# A nanobody against a Microbacteriaceae nucleotidyltransferase domain-containing protein

The nanobody covers a surface of strands, helices and loops on its target, a nucleotidyltransferase domain-containing protein from Microbacteriaceae. The patch is rich in acidic side chains, with arginine and nonpolar residues among them. All structures and binding effects described here are computed, not measured.

Target sequence: MQLQHPFRTITPTIDGDVLRVLARSDSWFTVARIRSLAGSGSPEGIRRVLRRLAEQGVVDTQSAGKAVLHKLNRDHLAAPAILELARLDRELHDRIRASLAAFRVAPLFAVLFGSGARLSMRLDSDLDLLLVRDRPASDEWSDDVSELARRIHRWTGNDPRIIEYGRDDIRGAAAEEPLLESIADEGIVLTGSAARFRKEVAGT

Starting nanobody: QVQLVESGGGLVQAGGSLRLSCAASGFTLRNKEVYWYRQAPGKEREWVAAIGPLGRLREYADSVKGRFTISRDNAKNTVYLQMNSLKPEDTAVYYCYVQYYRGYWGQGTQVTVSA

Predicted structure:
Amino acid sequence: MQLQHPFRTITPTIDGDVLRVLARSDSWFTVARIRSLAGSGSPEGIRRVLRRLAEQGVVDTQSAGKAVLHKLNRDHLAAPAILELARLDRELHDRIRASLAAFRVAPLFAVLFGSGARLSMRLDSDLDLLLVRDRPASDEWSDDVSELARRIHRWTGNDPRIIEYGRDDIRGAAAEEPLLESIADEGIVLTGSAARFRKEVAGT
Amino acid sequence: QVQLVESGGGLVQAGGSLRLSCAASGFTLRNKEVYWYRQAPGKEREWVAAIGPLGRLREYADSVKGRFTISRDNAKNTVYLQMNSLKPEDTAVYYCYVQYYRGYWGQGTQVTVSA
């Protein structure tokens, strides 16, 4: 799946990209604003989608001078499902956090990175995760990491790429591994503090 | 295909030494923590040693501290376990392990320490 295009999991059409924009905020949108936020589609293509959705009552339409404004009808029977599909990236984060909280030995840091964090995934993209152990290695840690990897694959259809560091190994490691600087800059911290993670990898 | 292959096991007298190797093929060990495990007959598999991605952090089970040394050579895509002052209690099959997109185990290498 592509986390920035959650509706493409089900349908390849632009309808999903329009619905995602409308679902992210309880706001009125112009076609131009929808196109800017969707990052794809012609103005006419987007108007056609909005017309189809309005005909089914999913989208409310309002005139404001020469502008035509559009908003998700949150009272529609389909709206709860649309809102859930629009939030699959947050659902993934919540499931990873819940799994990490169930670890027998909790990590010091867990950081989602790469195209999944930048929201620039392709269909064949990995889901990249950094885990930092707070304790020495153990059977429990290795088994819990392996189970998390298995769950992520089941949840997303993407291959999880999990990188592991010990606490003392991560300190100042950005000097030797430039990837860690990118992770500190662009990563989504799921466990621990982003500020503390940045300080640890920099050695400050 | 992704593989881990252990080698260097054998029969040795108590007090002797062996050096185990874990060679990876189909992927790189760079940026990966690598683990050694062992399993004695009739016992559960137990963790022995770990080496961090940069080779700075080296961790050992209490039963092997001061006798075993883990090291890595990323250019050869290989991790080593130097086992000194071997005891009959060290008799086991030794496995290397890496978490990548799933857990990968080697086939194991037998170490037998005779009295």
């Amino acid at each position: 799946m592509q986390l920035q295009h959650p509706f493409r999991t089900i349908t390849p059409t632009i309808d999903g990209d329009v619905l995602r924009v409308l679902a992210r905020s309880d706001s009125w949108f112009t076609v131009a604003r929808i196109r800017s936020l969707a990052g794809s589609g012609s103005p006419e293509g987007i108007r056609r989608v909005l017309r189809r959705l309005a005909e089914q009552g999913v989208v409310d339409t309002q005139s404001a001078g020469k502008a035509v404004l559009h908003k998700l009808n949150r009272d529609h029977l389909a709206a709860p499902a649309i809102l859930e599909l629009a939030r699959l990236d947050r659902e993934l984060h919540d499931r990873i956090r819940a799994s990490l909280a169930a670890f027998r030995v909790a990590p010091l840091f867990a950081v989602l990175f790469g195209s999944g964090a930048r929201l620039s995934m392709r269909l064949d993209s990995d889901l990249d995760l950094l885990l930092v152990r707070d304790r020495p290695a153990s059977d429990e840690w290795s088994d819990d990491v392996s189970e998390l990897a298995r769950r992520i694959h089941r949840w997303t259809g993407n291959d999880p790429r999990i990188i592991e560091y010990g606490r003392d190994d991560i300190r100042g490691a950005a000097a030797e591994e430039p990837l860690l600087e990118s992770i500190a800059d662009e990563g989504i911290v799921l466990t621990g503090s982003a500020a503390r993670f940045r300080k640890e990898v920099a050695g400050t | 295909q992704v593989q881990l292959v252990e080698s260097g096991g054998g029969l040795v007298q108590a007090g002797g030494s062996l050096r185990l190797s874990c060679a990876a093929s189909g992927f790189t060990l760079r940026n990966k923590e690598v683990y050694w495990y062992r399993q004695a007959p009739g016992k559960e598999r137990e963790w022995v040693a770990a080496i961090g991605p940069l080779g700075r952090l080296r961790e050992y089970a209490d039963s092997v501290k001061g006798r075993f040394t883990i090291s890595r050579d990323n250019a050869k895509n290989t991790v080593y376990l130097q086992m000194n002052s071997l005891k009959p209690e060290d008799t086991a099959v030794y496995y290397c392990y890496v978490q990548y997109y799933r857990g990968y185990w080697g086939q194991g290498t037998q170490v037998t320490v005779s009295a």

Numbering runs sequentially along each chain and follows no antibody scheme. Mutated residues are always the nanobody's, and the partners they touch are the target's. Each variant is built on and compared with the baseline, the best design so far.

## CDR3 and the edges of the site

Problem: Nanobody Gln99, in CDR3, rests against Val145 in a target helix. What does Q99L do?

Solution: The predicted effect is negative. The variant has no reliable pose, so contacts cannot explain why leucine costs something here.

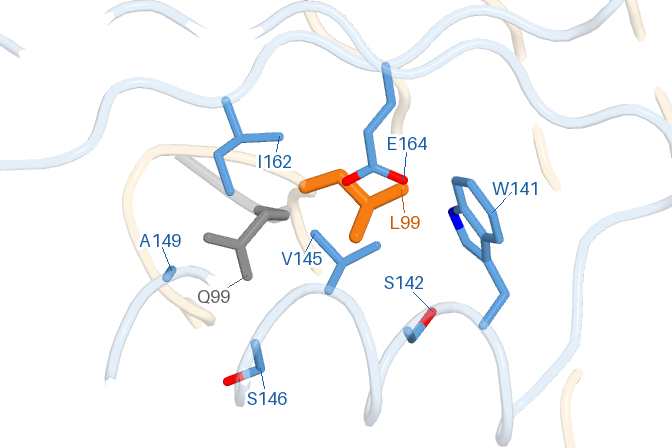
Q99L laid onto the baseline pose near Val145 and Ile162, with the old side chain gray, the new one orange and target residues blue. Here and below, any dashes link polar atoms that lie close in one sampled model; a bond that most other predictions lack is treated as absent in the text.

Problem: How does Q99F, an aromatic replacement for the same glutamine beside Val145, compare?

Solution: It ranks lower, and its placement is uncertain. The rigid ring may be awkward to fit against the helix.

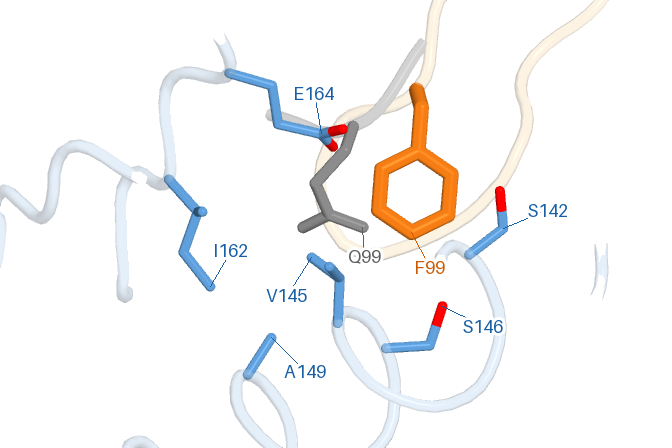
Q99F with target Val145, Ser146 and Ile162.

Problem: Nanobody Asn31, in CDR1, only grazes Ile163, Tyr165 and Glu177, while Tyr101 lies on Pro160. What follows from N31R + Y101R?

Solution: The pair is predicted to strengthen binding and becomes the baseline. Arg31 forms a salt bridge with Glu177 and packs against Leu179, while Arg101 pairs with Asp126 and Asp159. Matching positive charges to acidic loops probably helps, though the credit cannot be divided.

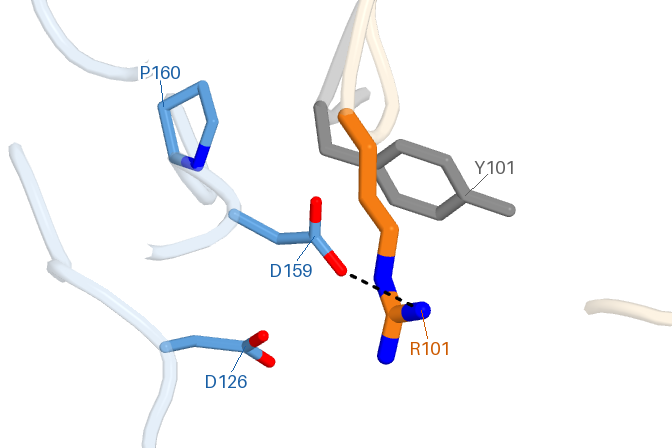
Y101R with target Asp126, Asp159 and Pro160.

## CDR1, CDR2 and the central strands

Problem: Nanobody Leu57, in CDR2, covers Gly166 and Asp169, and its backbone hydrogen-bonds to Asp169. What is the effect of L57S?

Solution: The variant ranks lower. Serine keeps the Asp169 contacts but no longer covers Gly166, a plausible cost in this baseline.

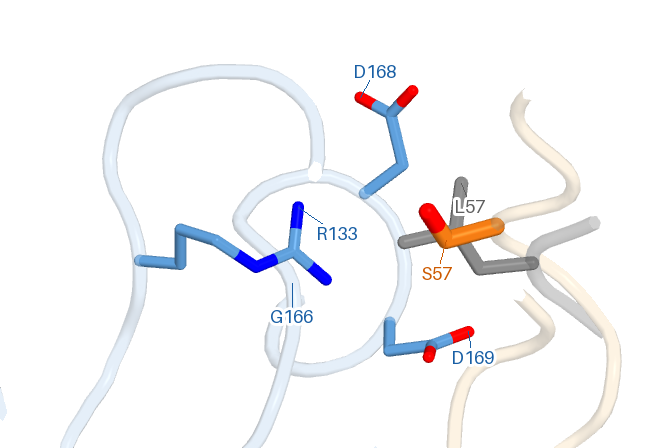
L57S with target Arg133, Gly166 and Asp169.

Problem: Nanobody Arg31 engages Glu177 and Leu179. Glu59, in CDR2, pairs with Arg133, leans on Pro136 and hydrogen-bonds to the Ala137 backbone. How does R31V + E59L fare?

Solution: The predicted effect is strongly negative, and no dependable complex emerges. Neither nonpolar replacement can form a salt bridge, which may explain the drop.

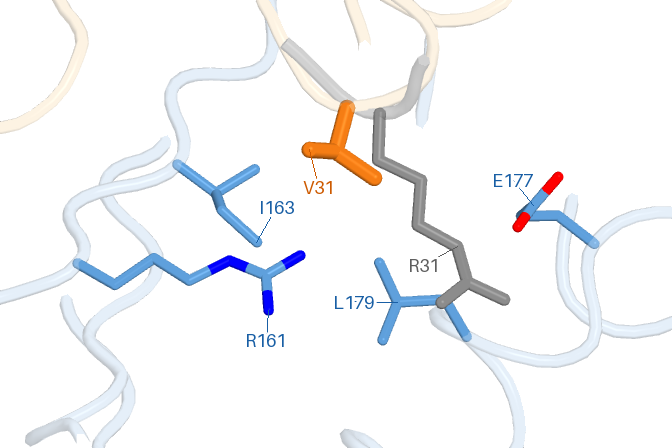
R31V with target Ile163, Glu177 and Leu179.

Problem: Nanobody Tyr35 touches Ala137 and hydrogen-bonds to Glu164. Pro53 meets Tyr165, Leu54 meets Ala173 and Glu176, and Leu57 covers Gly166 and Asp169. Where does Y35F + P53R + L54F + L57N rank?

Solution: It ranks far lower, with an unresolved binding mode. Losing the tyrosine hydroxyl or crowding CDR2 could be responsible.

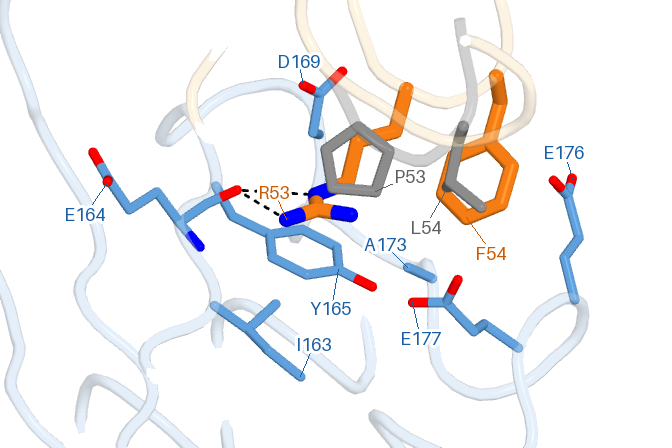
L54F and P53R with target Tyr165, Ala173 and Glu176.

Problem: Nanobody Glu33, in CDR1, pairs with Arg133 but sits near the like-charged Glu164. Tyr35 bonds to Glu164, Leu54 touches Ala173 and Glu176, and Tyr97 rests on Ser142. What does E33D + Y35K + L54M + Y97F do?

Solution: It is predicted to weaken binding sharply. The model cannot place it convincingly, and no single mutation can be blamed.

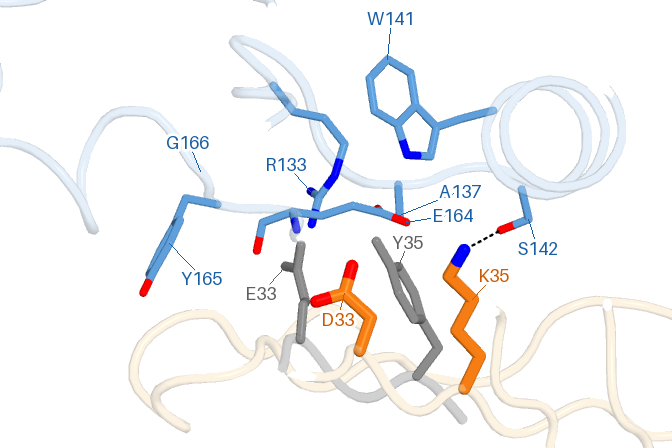
Y35K and E33D with target Arg133, Ala137 and Glu164.

## The acidic rims and the Arg133 region

Problem: Nanobody Pro53 meets Tyr165, and Arg56 engages Glu176 and the Arg171 backbone. Tyr100 skims Pro160, Arg161 and Ile162, while Arg101 pairs with Asp126 and Asp159. What comes of P53I + R56P + Y100N + R101G?

Solution: The variant ranks far lower and lacks a trustworthy pose. Removing arginines from both acidic rims is a likely cause, though loop shapes may also change.

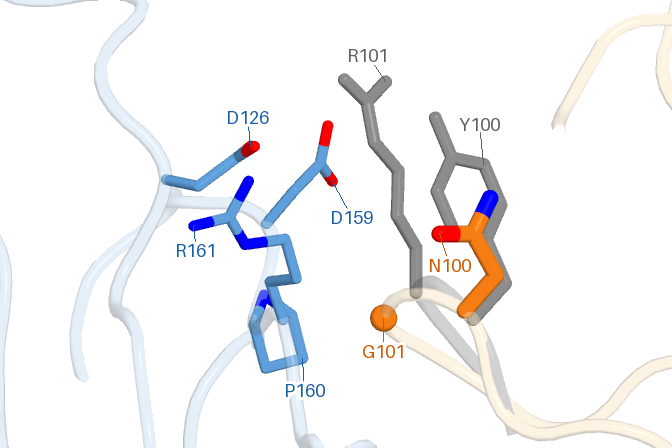
R101G and Y100N laid onto the baseline pose near target Asp126, Asp159 and Arg161.

Problem: Nanobody Ala50 and Gly103 just reach Ala137 and Ser146, respectively. Leu54 lies on Ala173 and Glu176, and Gln99 on Val145. How does A50S + L54Y + Q99N + G103S compare?

Solution: The predicted effect is strongly negative. With the docking uncertain, contacts offer no explanation.

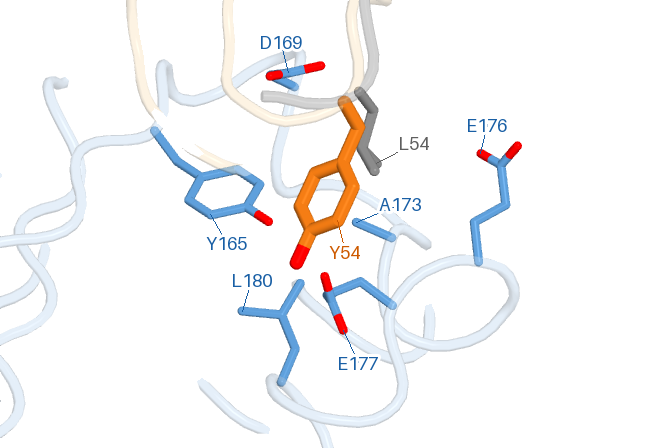
L54Y laid onto the baseline pose near target Tyr165, Ala173 and Glu176.

Problem: Nanobody Glu59 contacts Arg133, Pro136 and the Ala137 backbone. What happens with E59D, which keeps the charge on a shorter side chain?

Solution: It is predicted to weaken binding greatly, and no credible pose results. Charge alone is evidently not enough, and aspartate's reach may not suit this baseline.

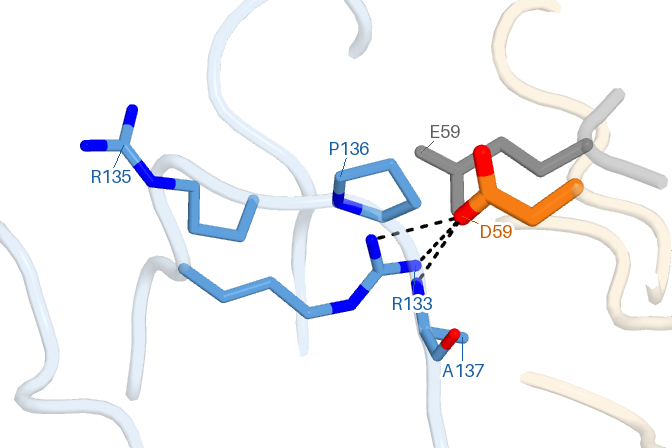
E59D with target Arg133, Pro136 and Ala137.

Problem: Nanobody Glu33 pairs with Arg133 near Glu164, Leu57 covers Gly166 and Asp169, Tyr100 skims Arg161 and its neighbours, and Arg101 pairs with Asp126 and Asp159. Where does E33Q + L57S + Y100D + R101Y rank?

Solution: It ranks lower. Gln33 hydrogen-bonds to Arg133, Ser57 holds Asp169, and Asp100 gains a salt bridge with Arg161. Tyr101 merely packs against Asp159 and Pro160, so the ion pairs given up may outweigh the one gained.

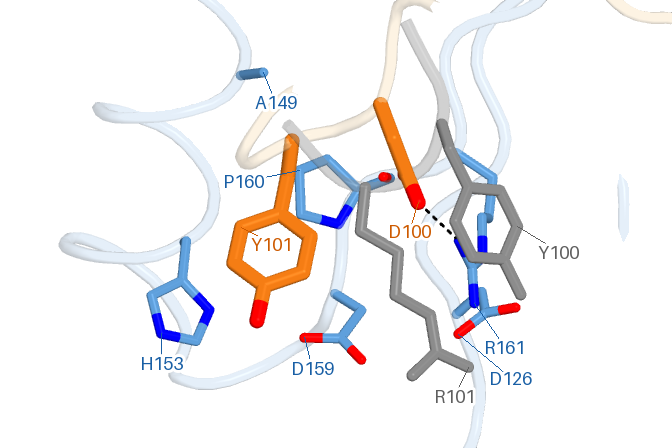
R101Y and Y100D with target Asp126, Asp159, Pro160 and Arg161.

Problem: Nanobody Glu33 and Glu59 share Arg133, with Glu33 close to Glu164. Leu57 covers Gly166 and Asp169, and Gly103 brushes Ser146. What does E33A + L57S + E59D + G103S do?

Solution: The predicted effect is strongly positive, making this the baseline. Ala33 packs against Glu164 without charge repulsion, and Ser57 retains the backbone bond to Asp169. Asp59 keeps the glutamate's contacts and adds packing on Ala137, while Ser103 hydrogen-bonds to Ser146. Nanobody Tyr35 shifts from Ala137 to Ser142, and Gln99 eases off Val145.

L57S and E59D each rank lower alone, so context matters. Removing the acid at 33 may let the region settle differently, but no variant isolates that mutation.

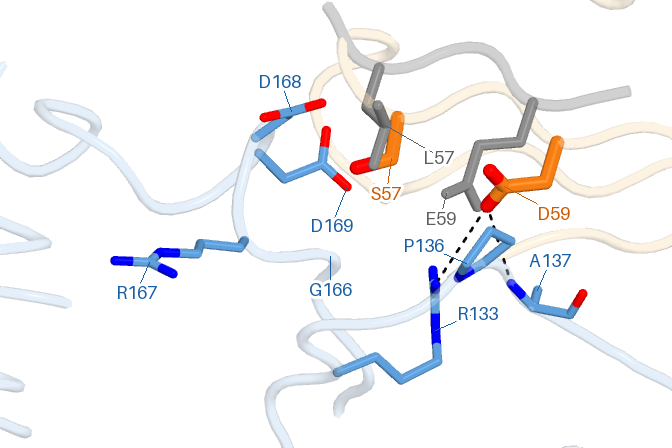
L57S and E59D with target Arg133, Pro136, Ala137 and Asp169.

## CDR3 beside Ile162

Problem: Nanobody Tyr100 makes only glancing contact with Pro160, Arg161 and Ile162. What is the effect of removing its hydroxyl with Y100F?

Solution: The variant ranks lower. Phe100 has no persistent partner, and nanobody Arg56 loses a hydrogen bond to the Asp169 backbone. This hints at a shifted pose, but the contacts do not show why.

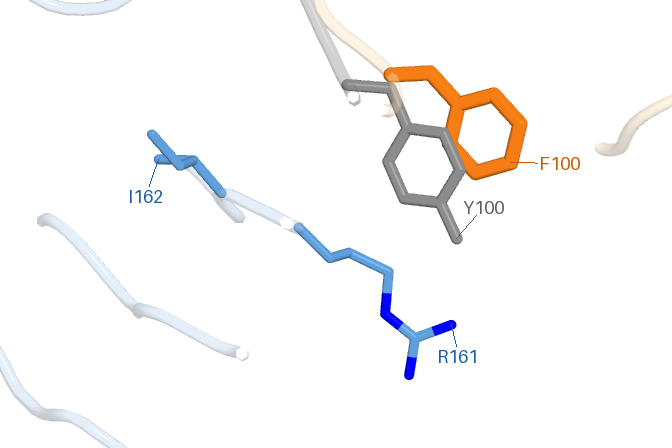
Y100F with target Arg161 and Ile162.

Problem: Nanobody Gln99 now sits loosely beside Val145, Ser146, Ala149, Ile162 and Glu164. What does Q99L do in this baseline?

Solution: It is predicted to strengthen binding and is carried forward. Leu99 nestles against Val145, Ser146, Ala149 and Ile162, a largely nonpolar patch suited to an aliphatic side chain. Nanobody Arg56 also gains packing on Ala173. Since Q99L ranks lower in the starting design, the intervening mutations probably position CDR3 to use this patch.

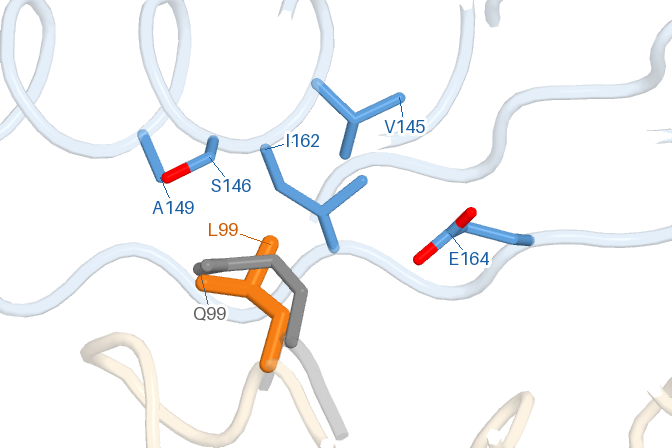
Q99L with target Val145, Ser146, Ala149 and Ile162.

## Across the CDRs

Problem: Nanobody Leu54 lies on Tyr165 and Ala173, and Ser57 now hydrogen-bonds to Arg133 as well as Asp169. Asp59 pairs with Arg133, and Arg101 with Asp126 and Asp159. How does L54Q + S57Y + D59E + R101E fare?

Solution: It ranks far lower, with no well-defined complex. Glu101 would face like charges and Tyr57 may crowd its site, though neither is tested alone.

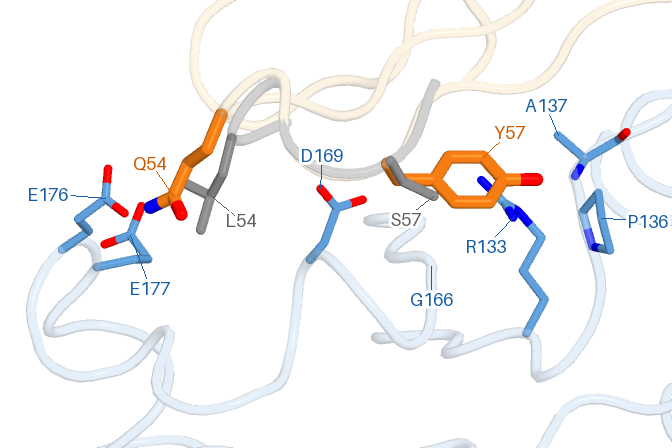
S57Y and L54Q laid onto the baseline pose near target Arg133, Asp169 and Glu176.

Problem: Nanobody Arg31 engages Ile163, Glu177 and Leu179, and Ala33 touches Glu164. Leu99 fills the Val145 patch, and Arg101 pairs with Asp126 and Asp159. What follows from R31G + A33Q + L99Q + R101Y?

Solution: The predicted effect is negative. Gln33 hydrogen-bonds to Arg133 and Tyr101 to Asp126, but Gly31 and Gln99 make only faint contact. The new bonds probably cannot repay the lost salt bridges and nonpolar packing.

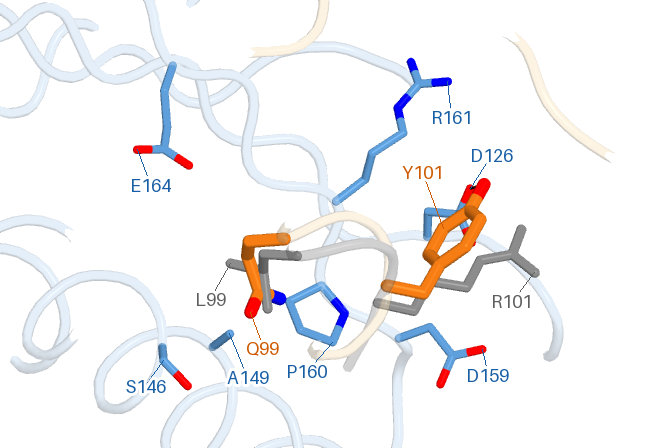
R101Y and L99Q with target Asp126, Ser146, Ala149 and Asp159.

Problem: Nanobody Asp59 pairs with Arg133, packs against Pro136 and Ala137, and bonds to the Ala137 backbone. What does D59E do alone?

Solution: It is predicted to weaken binding markedly. Glutamate keeps the salt bridge and hydrogen bond but loses the Ala137 packing, and nanobody Tyr35 moves from Ser142 back to Ala137. This reverses the earlier preference, suggesting that the best length depends on the surrounding residues.

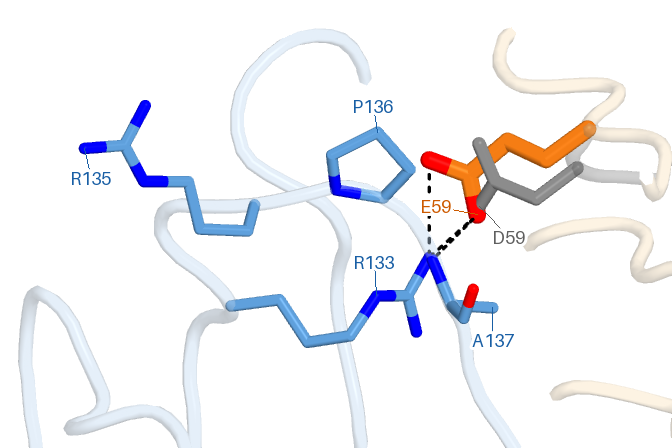
D59E with target Arg133, Pro136 and Ala137.

Problem: Nanobody Pro53 rests on Glu164 and Tyr165. Arg56 lies along Asp168, Asp169 and Ala173, bonds to the Asp169 and Arg171 backbones, and pairs with Glu176. Where does P53W + R56I rank?

Solution: It ranks far lower and cannot be docked with confidence. Isoleucine cannot reproduce arginine's polar network, and tryptophan may be too bulky.

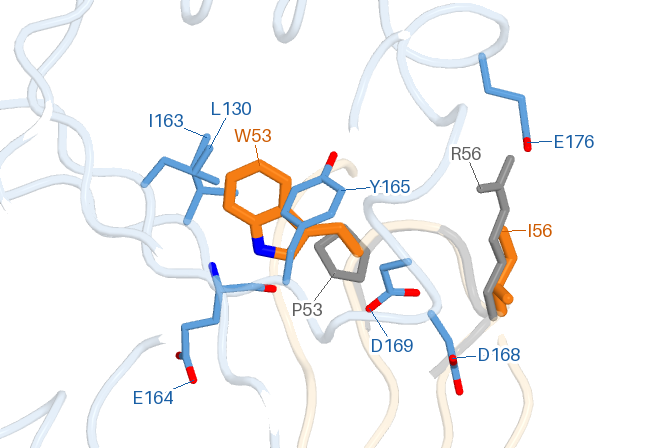
R56I and P53W laid onto the baseline pose near target Tyr165, Asp169 and Glu176.

## The whole interface

The best design carries N31R + E33A + L57S + E59D + Q99L + Y101R + G103S. It ranks far higher than the start, and its interface is predicted with confidence.

Final nanobody: QVQLVESGGGLVQAGGSLRLSCAASGFTLRRKAVYWYRQAPGKEREWVAAIGPLGRSRDYADSVKGRFTISRDNAKNTVYLQMNSLKPEDTAVYYCYVLYRRSYWGQGTQVTVSA

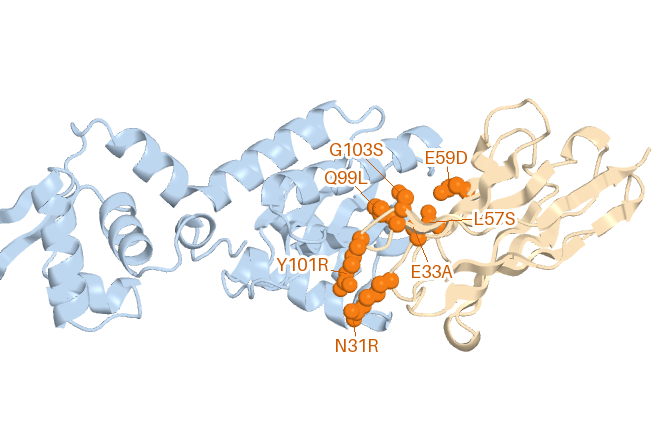
The final complex, with the target pale blue, the nanobody pale orange and side chains that differ from the start as orange spheres.

The predictions favor arginines facing the target's acidic rims: nanobody positions 30 and 31 at Glu177, 56 at Glu176, and 101 at Asp126 and Asp159. At the centre they favor a combination of small, neutral Ala33 beside Glu164, with Ser57 and Asp59 engaging Arg133. In that setting, leucine suits position 99 against Val145, Ala149 and Ile162, and Ser103 bonds to Ser146. Nanobody Tyr35 and Tyr37 supply hydrogen bonds to Glu164 and Ser142, while Trp47, Pro53 and Leu54 add packing.

The predictions disfavor phenylalanine at 100, glutamate at 59 in the final setting and, on evidence from combined mutations, loss of the rim arginines or bulkier residues at 53 and 54. The choices at 57, 59 and 99 should be judged with their neighbours, since each ranks lower when made alone in an earlier baseline.